Scientist: The target is a DUF1659 domain-containing protein from Caldicellulosiruptor: MAANPLTGNLLIKLQNGTTSTGKIRVKTLSYDIRPDAQDLDVYQVAQAIASLQTKPLYAIIRQNNFELVY

The starting nanobody is: QVQLVESGGGLVQAGGSLRLSCAASGSSSIFFVMGWYRQAPGKQRELVAAILSSGLPLYGDFVKGRFTISRGNAKNTVYLQMNSLSVEDTAVYYCAAAERRYSGKYAAYWGQGTQVTVSS

Backbone model:
């Protein structure tokens, strides 16, 4: 069995205000990335993109996708 | 002084293609990231594609394989090949570039924008 990597996703989560109970609301920006991209490069581009936003950064998440073949 | 100048926009029928170009002047350094944003009337500006100096591309999920970003590091240029265009792609497209500062922050530069209009 093998898992073939597919196009992944970069999620940039931004702080988007708070609820009446004080919980942080989150806005998510989603981007396609190559499966062979290095984590450091992905993190650095995410920081550069976030620096162009007016909302503070909340989290940077990388999602990997794989095709299962046998 | 860094200046970004877009070209290649215009009117195109749905299903058609356009190639956007952007040249940066006023910097001898290669930008860490260059890319394209767009803004349609009444909508927020959104990232279409970005490309690192290493050549790593990143696309907005709405692109769905229709666009290809590339760059020429020696001339600090970035290109966006847009295929299979639809009316929803109608927007002003902005070239953007960023360089890393000593403070760990990024200096961002923006072009003036080029109109892309897709007619049915």
């Amino acid at each position: 069995m093998a898992a073939n990597p597919l196009t992944g996703n970069l999620l940039i989560k931004l702080q988007n205000g708070t609820t009446s109970t004080g919980k942080i609301r989150v806005k998510t920006l989603s981007y396609d990335i190559r499966p062979d991209a290095q984590d450091l490069d992905v993190y650095q581009v995410a920081q550069a993109i976030a620096s162009l936003q007016t909302k503070p950064l909340y989290a940077i998440i990388r999602q990997n996708n794989f095709e299962l073949v046998y | 002084q860094v200046q970004l100048v877009e070209s290649g926009g215009g009117l195109v029928q749905a299903g058609g293609s356009l190639r956007l170009s952007c040249a940066a002047s006023g910097s001898s350094s290669i930008f860490f990231v260059m890319g394209w944003y767009r803004q349609a009337p009444g909508k927020q500006r959104e990232l279409v594609a970005a490309i690192l100096s290493s050549g790593l591309p990143l696309y907005g999920d709405f692109v769905k394989g229709r666009f290809t970003i590339s760059r020429g590091n020696a001339k600090n240029t970035v290109y966006l090949q847009m295929n299979s265009l639809s009316v929803e792609d109608t927007a002003v497209y902005y070239c953007a570039a960023a360089e890393r500062r000593y403070s760990g922050k990024y200096a961002a530069y923006w072009g003036q924008g080029t109109q892309v209009t897709v007619s049915s």

Colleague: The structures and the direction of each binding change are computed, with no measurement to confirm them.

Scientist: Numbering each chain sequentially, what happens with binder Leu52 to Tyr and Tyr59 to Ile, both in CDR2?

Colleague: Predicted affinity decreases. Binder Leu52 rests against the target helix at Asp41 and Val45, while Tyr59 shares a backbone hydrogen bond with target Asp32. The mutant cannot be placed reliably. Tyrosine may crowd the helix, but neither swap is isolated.

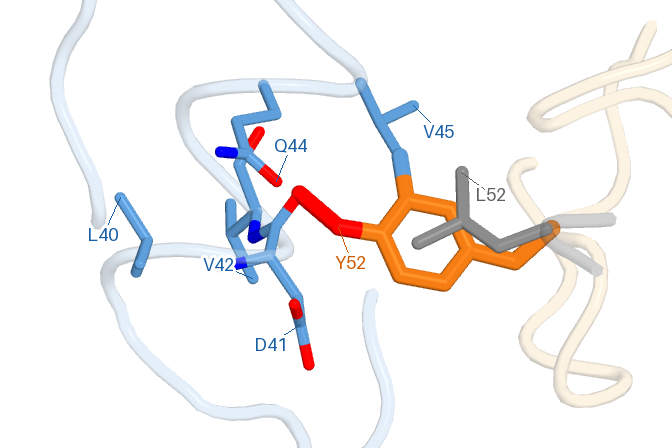
Leu52 to Tyr near target Asp41 and Val45, with the old side chain gray, the new one orange and target residues blue. These views use one predicted model apiece and draw its polar contacts as dashes; the text follows the consensus of the predictions, so the two can differ.

Scientist: And Tyr59 to Thr alone?

Colleague: The predicted effect is about neutral, so the starting design remains the template. A backbone bond to target Asp32 needs no aromatic ring, which could explain the tolerance, though the pose is too uncertain to show that the bond survives.

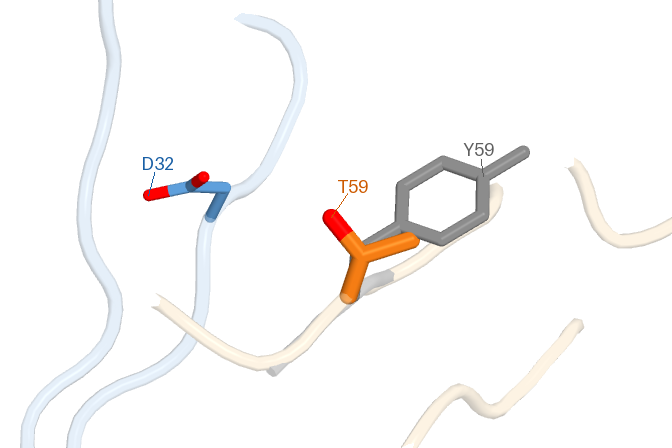
Tyr59 to Thr beside target Asp32.

Scientist: What about Leu52 to Asp and Tyr59 to Asn, with Ala108 to Arg in CDR3?

Colleague: Predicted affinity hardly moves, and the template stays. Asp52 keeps target Val45 but loses Asp41, perhaps through charge repulsion. Asn59 retains the backbone bond, and Arg108 adds target Ser51 to alanine's contact with target Leu52. Other contacts appear, including a hydrogen bond from binder Tyr37 to target Gln53, so gains and losses may cancel.

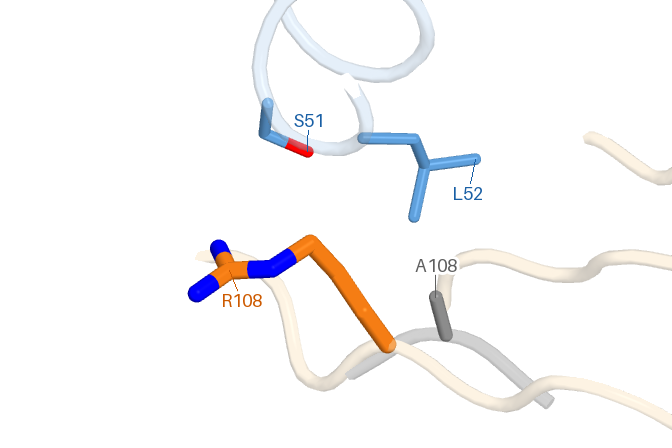
Ala108 to Arg beside target Ser51 and Leu52.

Scientist: How does Leu58 to Val in CDR2 fare?

Colleague: It is expected to help, and becomes the template. Valine keeps leucine's contacts with target Tyr31, Ile33 and Val45 but no longer reaches Ile49. Nearby, binder Leu56 gains target Val42, while it and Pro57 ease away from target Arg34. The shorter side chain may let the loop settle better against this hydrophobic patch between strand and helix.

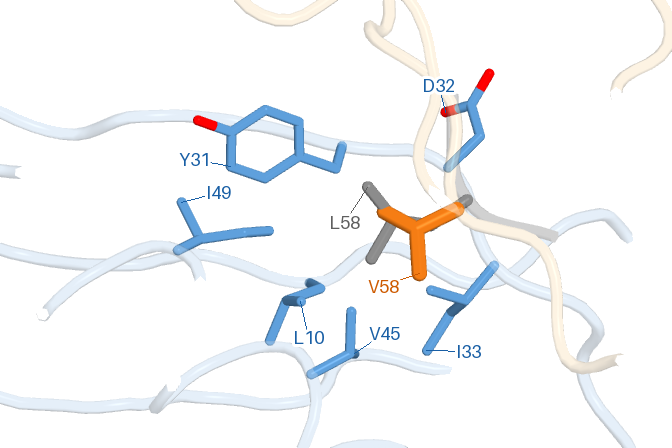
Leu58 to Val among target Tyr31, Ile33, Val45 and Ile49.

Scientist: Suppose we combine Val33 to Tyr in CDR1, Leu52 to Trp, and Arg100 to Gln in CDR3?

Colleague: The predicted effect is strongly negative. In the template, Val33 meets target Ala48, binder Leu52 meets Asp41 and Val45, and Arg100 has no lasting partner. No dependable pose emerges for the mutant, but two large rings may be too much against this helix face.

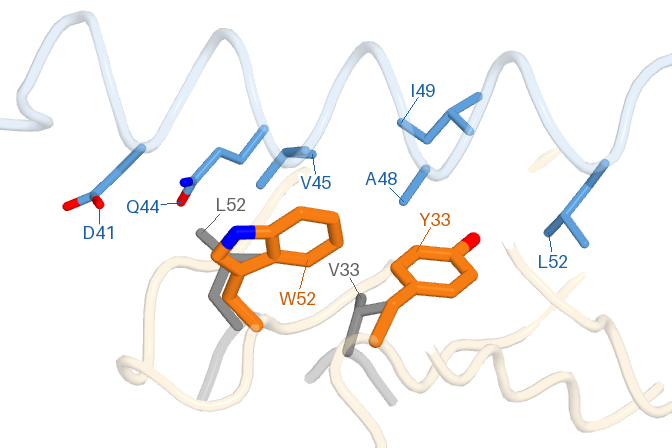
Leu52 to Trp and Val33 to Tyr near target Asp41, Val45 and Ala48.

Scientist: What do Ala98 to Val and Tyr106 to Phe do in CDR3?

Colleague: Together they are expected to enhance affinity, and both join the template. Val98 reaches target Leu52, where alanine had no stable contact. Phe106 keeps target Gln47 and Ser51 but loses Ala48, and framework Gln44 regains a hydrogen bond to target Lys27. Covering more of the target's leucine is a plausible benefit, although the credit cannot be divided.

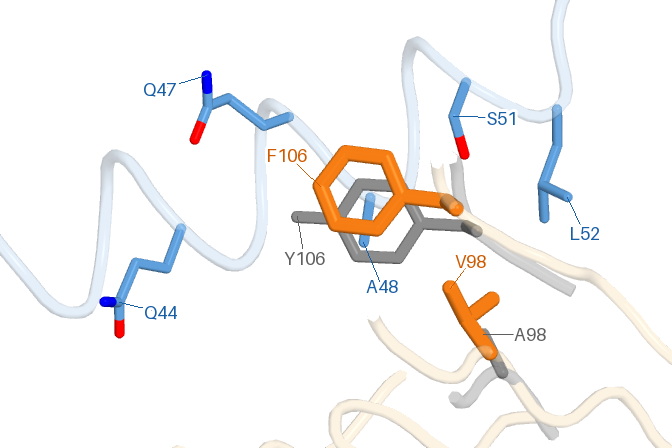
Tyr106 to Phe and Ala98 to Val near target Gln47, Ala48, Ser51 and Leu52.

Scientist: How about Phe32 to Ser in CDR1, with Pro57 to Trp and Val58 to Ile in CDR2?

Colleague: Predicted affinity decreases sharply. Phe32 normally lies against target Gln44 and Ala48, Pro57 skims Asp32 through Arg34, and Val58 occupies the hydrophobic patch. The mutant's placement is uncertain. Losing the phenyl ring's packing or reshaping CDR2 could each contribute.

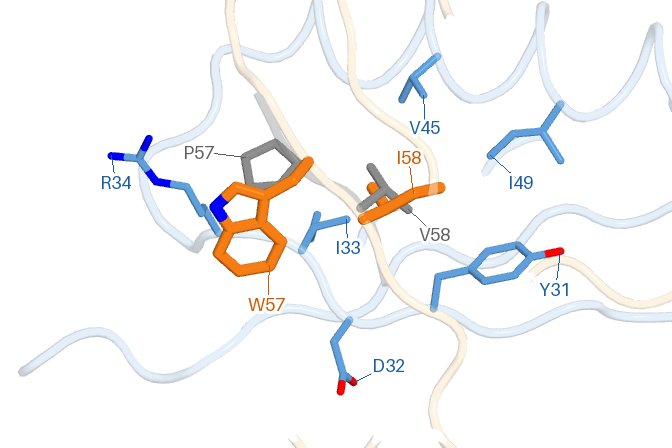
Val58 to Ile and Pro57 to Trp near target Tyr31, Ile33, Arg34 and Val45.

Scientist: And Val58 to Ile with Ala107 to Pro in CDR3?

Colleague: That pair is expected to hurt. Isoleucine meets target Tyr31, Ile33 and Val45 just as valine does, and position 107 has no persistent contact before or after. The contacts do not explain the loss.

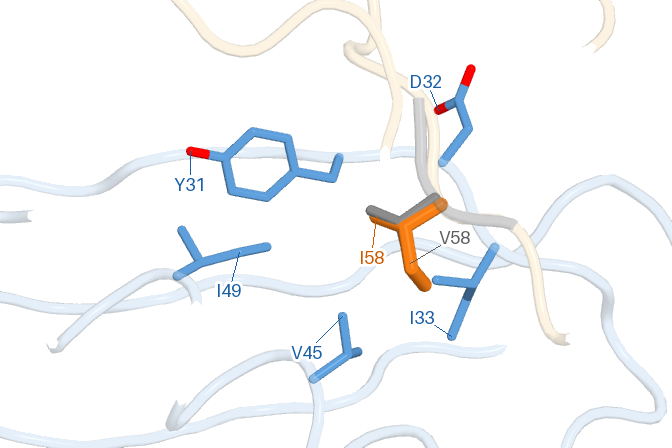
Val58 to Ile among target Tyr31, Ile33 and Val45.

Scientist: What follows from Ser54 to Ala, Gly55 to Ser and Leu56 to Thr, all in CDR2?

Colleague: They are expected to reduce affinity greatly. Ser54 and Gly55 only brush target Asp41 and Arg34, respectively, whereas Leu56 nestles against Ala37, Asp41 and Val42. The new contacts cannot be assigned with confidence. Threonine offers less hydrophobic surface, and replacing glycine may also strain the turn.

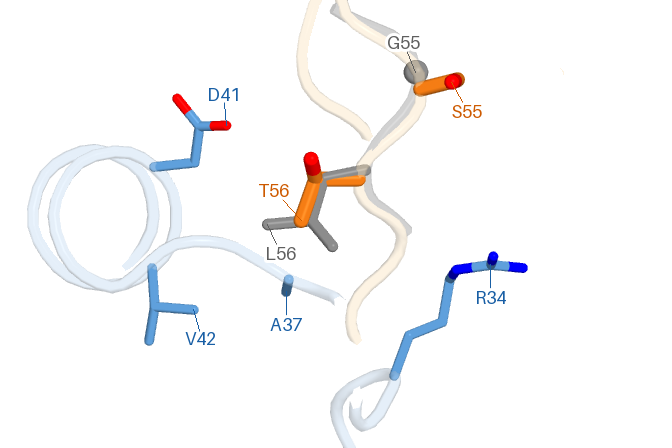
Leu56 to Thr and Gly55 to Ser near target Arg34, Ala37, Asp41 and Val42.

Scientist: Take Leu56 to Asp, Pro57 to Gln and Phe106 to Arg. What happens?

Colleague: There is a large decrease in predicted affinity, with no trustworthy pose. Aspartate would bring negative charge to leucine's place beside target Asp41. The mutant also gives up proline's rigidity and the ring against target Gln47 and Ser51, so several causes are possible.

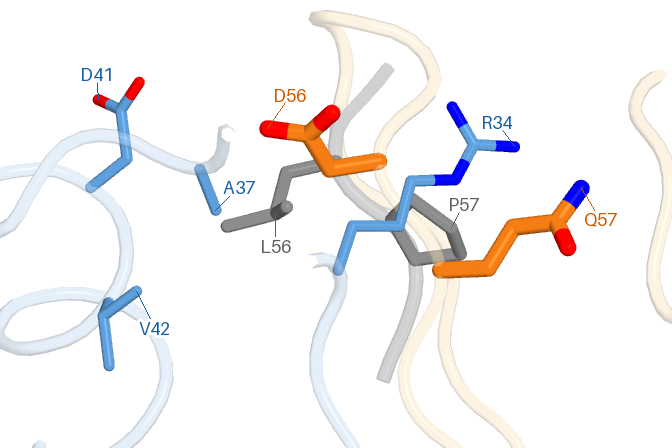
Leu56 to Asp and Pro57 to Gln near target Arg34, Ala37, Asp41 and Val42.

Scientist: What about binder Leu52 to Ile with Arg100 to Trp?

Colleague: The predicted effect is negative. Isoleucine preserves the contacts with target Asp41 and Val45. Arg100 grazes target Gln44, while tryptophan finds no regular partner. Such small contact changes leave the cause unclear.

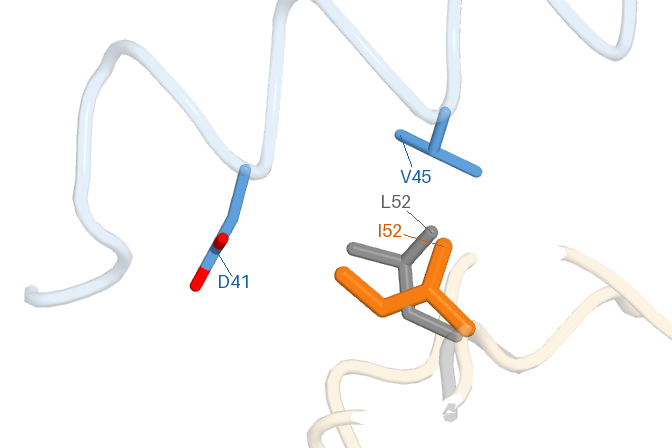
Leu52 to Ile beside target Asp41 and Val45.

Scientist: And Leu56 to Glu by itself?

Colleague: This swap is expected to hurt badly. Leucine covers target Ala37, Asp41 and Val42, while the glutamate mutant has no reliable placement. A carboxylate probably suits neither the nonpolar side chains nor the neighboring aspartate.

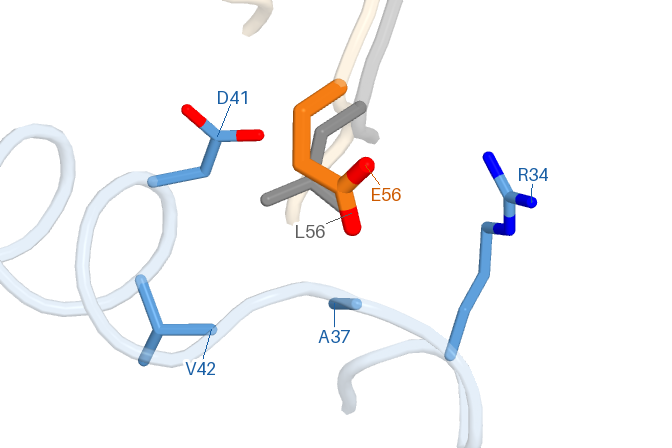
Leu56 to Glu near target Ala37, Asp41 and Val42.

Scientist: How does Leu56 to Ala compare with the template?

Colleague: Predicted affinity decreases steeply. Alanine still touches target Asp41 but loses Ala37 and Val42. Since no charge is introduced, this suggests that leucine's hydrophobic reach matters in its own right.

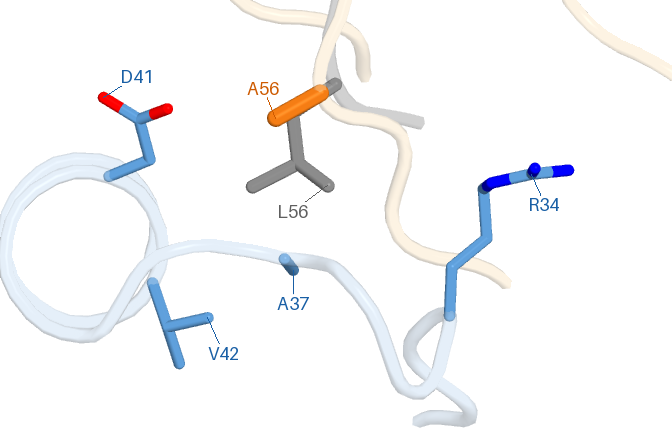
Leu56 to Ala near target Ala37, Asp41 and Val42.

Scientist: What of Leu56 to Tyr, Val98 to Phe and Phe106 to Gln?

Colleague: The combination is expected to reduce affinity substantially, and its pose is unresolved. Rings may overfill the spaces where Leu56 meets target Ala37 and Val42 and where Val98 meets target Leu52. Glutamine also removes the aromatic surface against target Gln47 and Ser51. No single swap can be blamed.

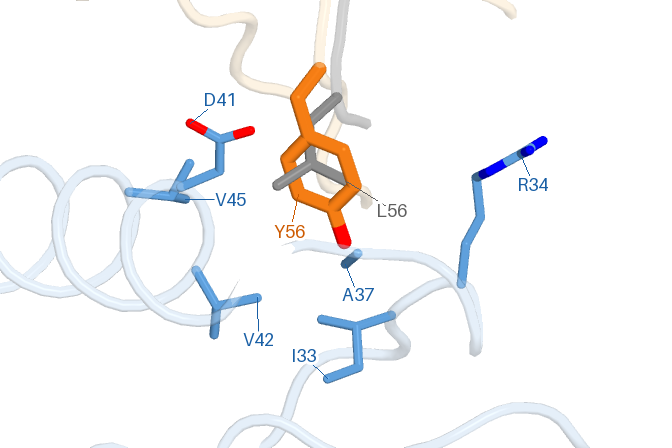
Leu56 to Tyr near target Arg34, Ala37, Asp41 and Val42.

Scientist: What does Pro57 to Trp do alone?

Colleague: Its predicted effect is strongly negative. Tryptophan presses against target Ile33 and Arg34, which proline only skims, but binder Leu52 loses target Asp41. Proline may hold CDR2 in a shape that serves its neighbors, something extra local contact cannot replace.

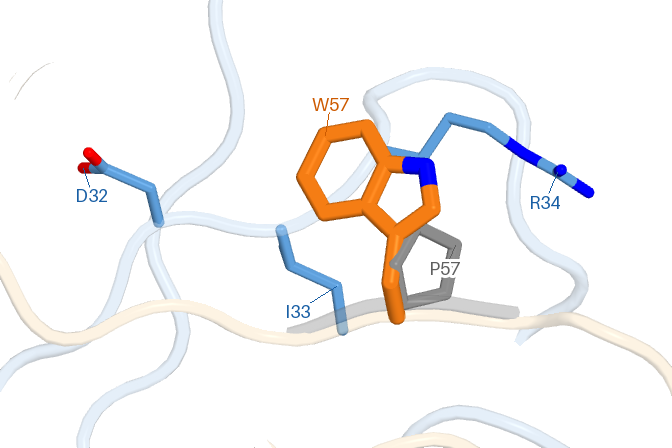
Pro57 to Trp beside target Asp32, Ile33 and Arg34.

Scientist: And Ser54 to Thr in CDR2, with Tyr102 to Ala and Ala108 to Gly in CDR3?

Colleague: Predicted affinity increases, and all three enter the template. Their own contacts change little: position 54 still brushes target Asp41, 108 still grazes target Leu52, and 102 has no consistent partner. Elsewhere, binder Val33 gains target Val45, and Val98 gains target Ala48. The nanobody may sit more snugly on the helix, though which swap is responsible is unknown.

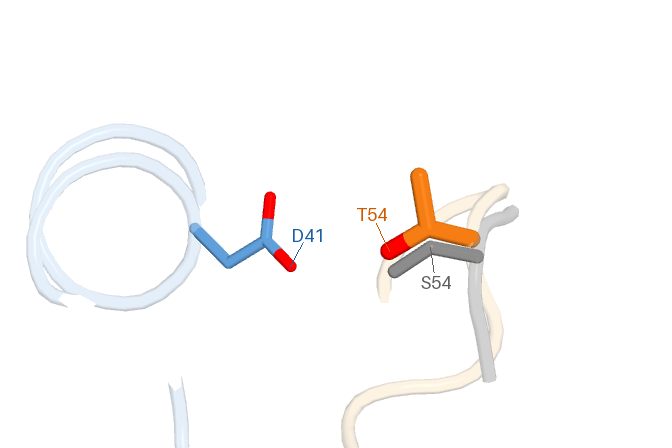
Ser54 to Thr beside target Asp41.

Scientist: Which design comes out best overall?

Colleague: That template, carrying Ser54 to Thr, Leu58 to Val, Ala98 to Val, Tyr102 to Ala, Tyr106 to Phe and Ala108 to Gly. It is predicted to be far better than the start, with moderate confidence in the modelled interface. Its sequence is: QVQLVESGGGLVQAGGSLRLSCAASGSSSIFFVMGWYRQAPGKQRELVAAILSTGLPVYGDFVKGRFTISRGNAKNTVYLQMNSLSVEDTAVYYCAAVERRASGKFAGYWGQGTQVTVSS

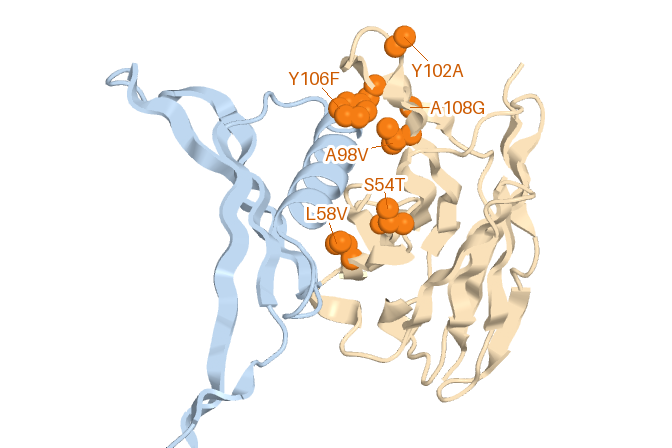
The final complex, with the target pale blue, the binder pale orange and side chains that differ from the start as orange spheres.

Scientist: So what does this target want from a binder?

Colleague: The predictions favor closely fitted hydrophobic side chains along its helix. In CDR2, that means leucine at 56 against target Ala37, Asp41 and Val42, leucine at 52 against Asp41 and Val45, and compact valine at 58 against Tyr31, Ile33 and Val45. Further along, binder Val33 and Val98 flank target Ala48, while the rings of Phe32 and Phe106 cover the stretch from Gln44 to Ser51, although these positions are never varied alone.

The unchanged framework contributes too: Tyr37 and Trp110 meet target Leu52, Leu47 meets Tyr31 and Ile49, and Gln44 hydrogen-bonds to Lys27. Position 59 pairs with target Asp32 through its backbone, and its side chain appears more negotiable.

The clearest things the predictions disfavor are shrinking Leu56 to alanine, making it acidic, and replacing Pro57 with tryptophan. Large rings at binder positions 33, 52, 56 and 98 also look risky, though that evidence comes only from combined swaps.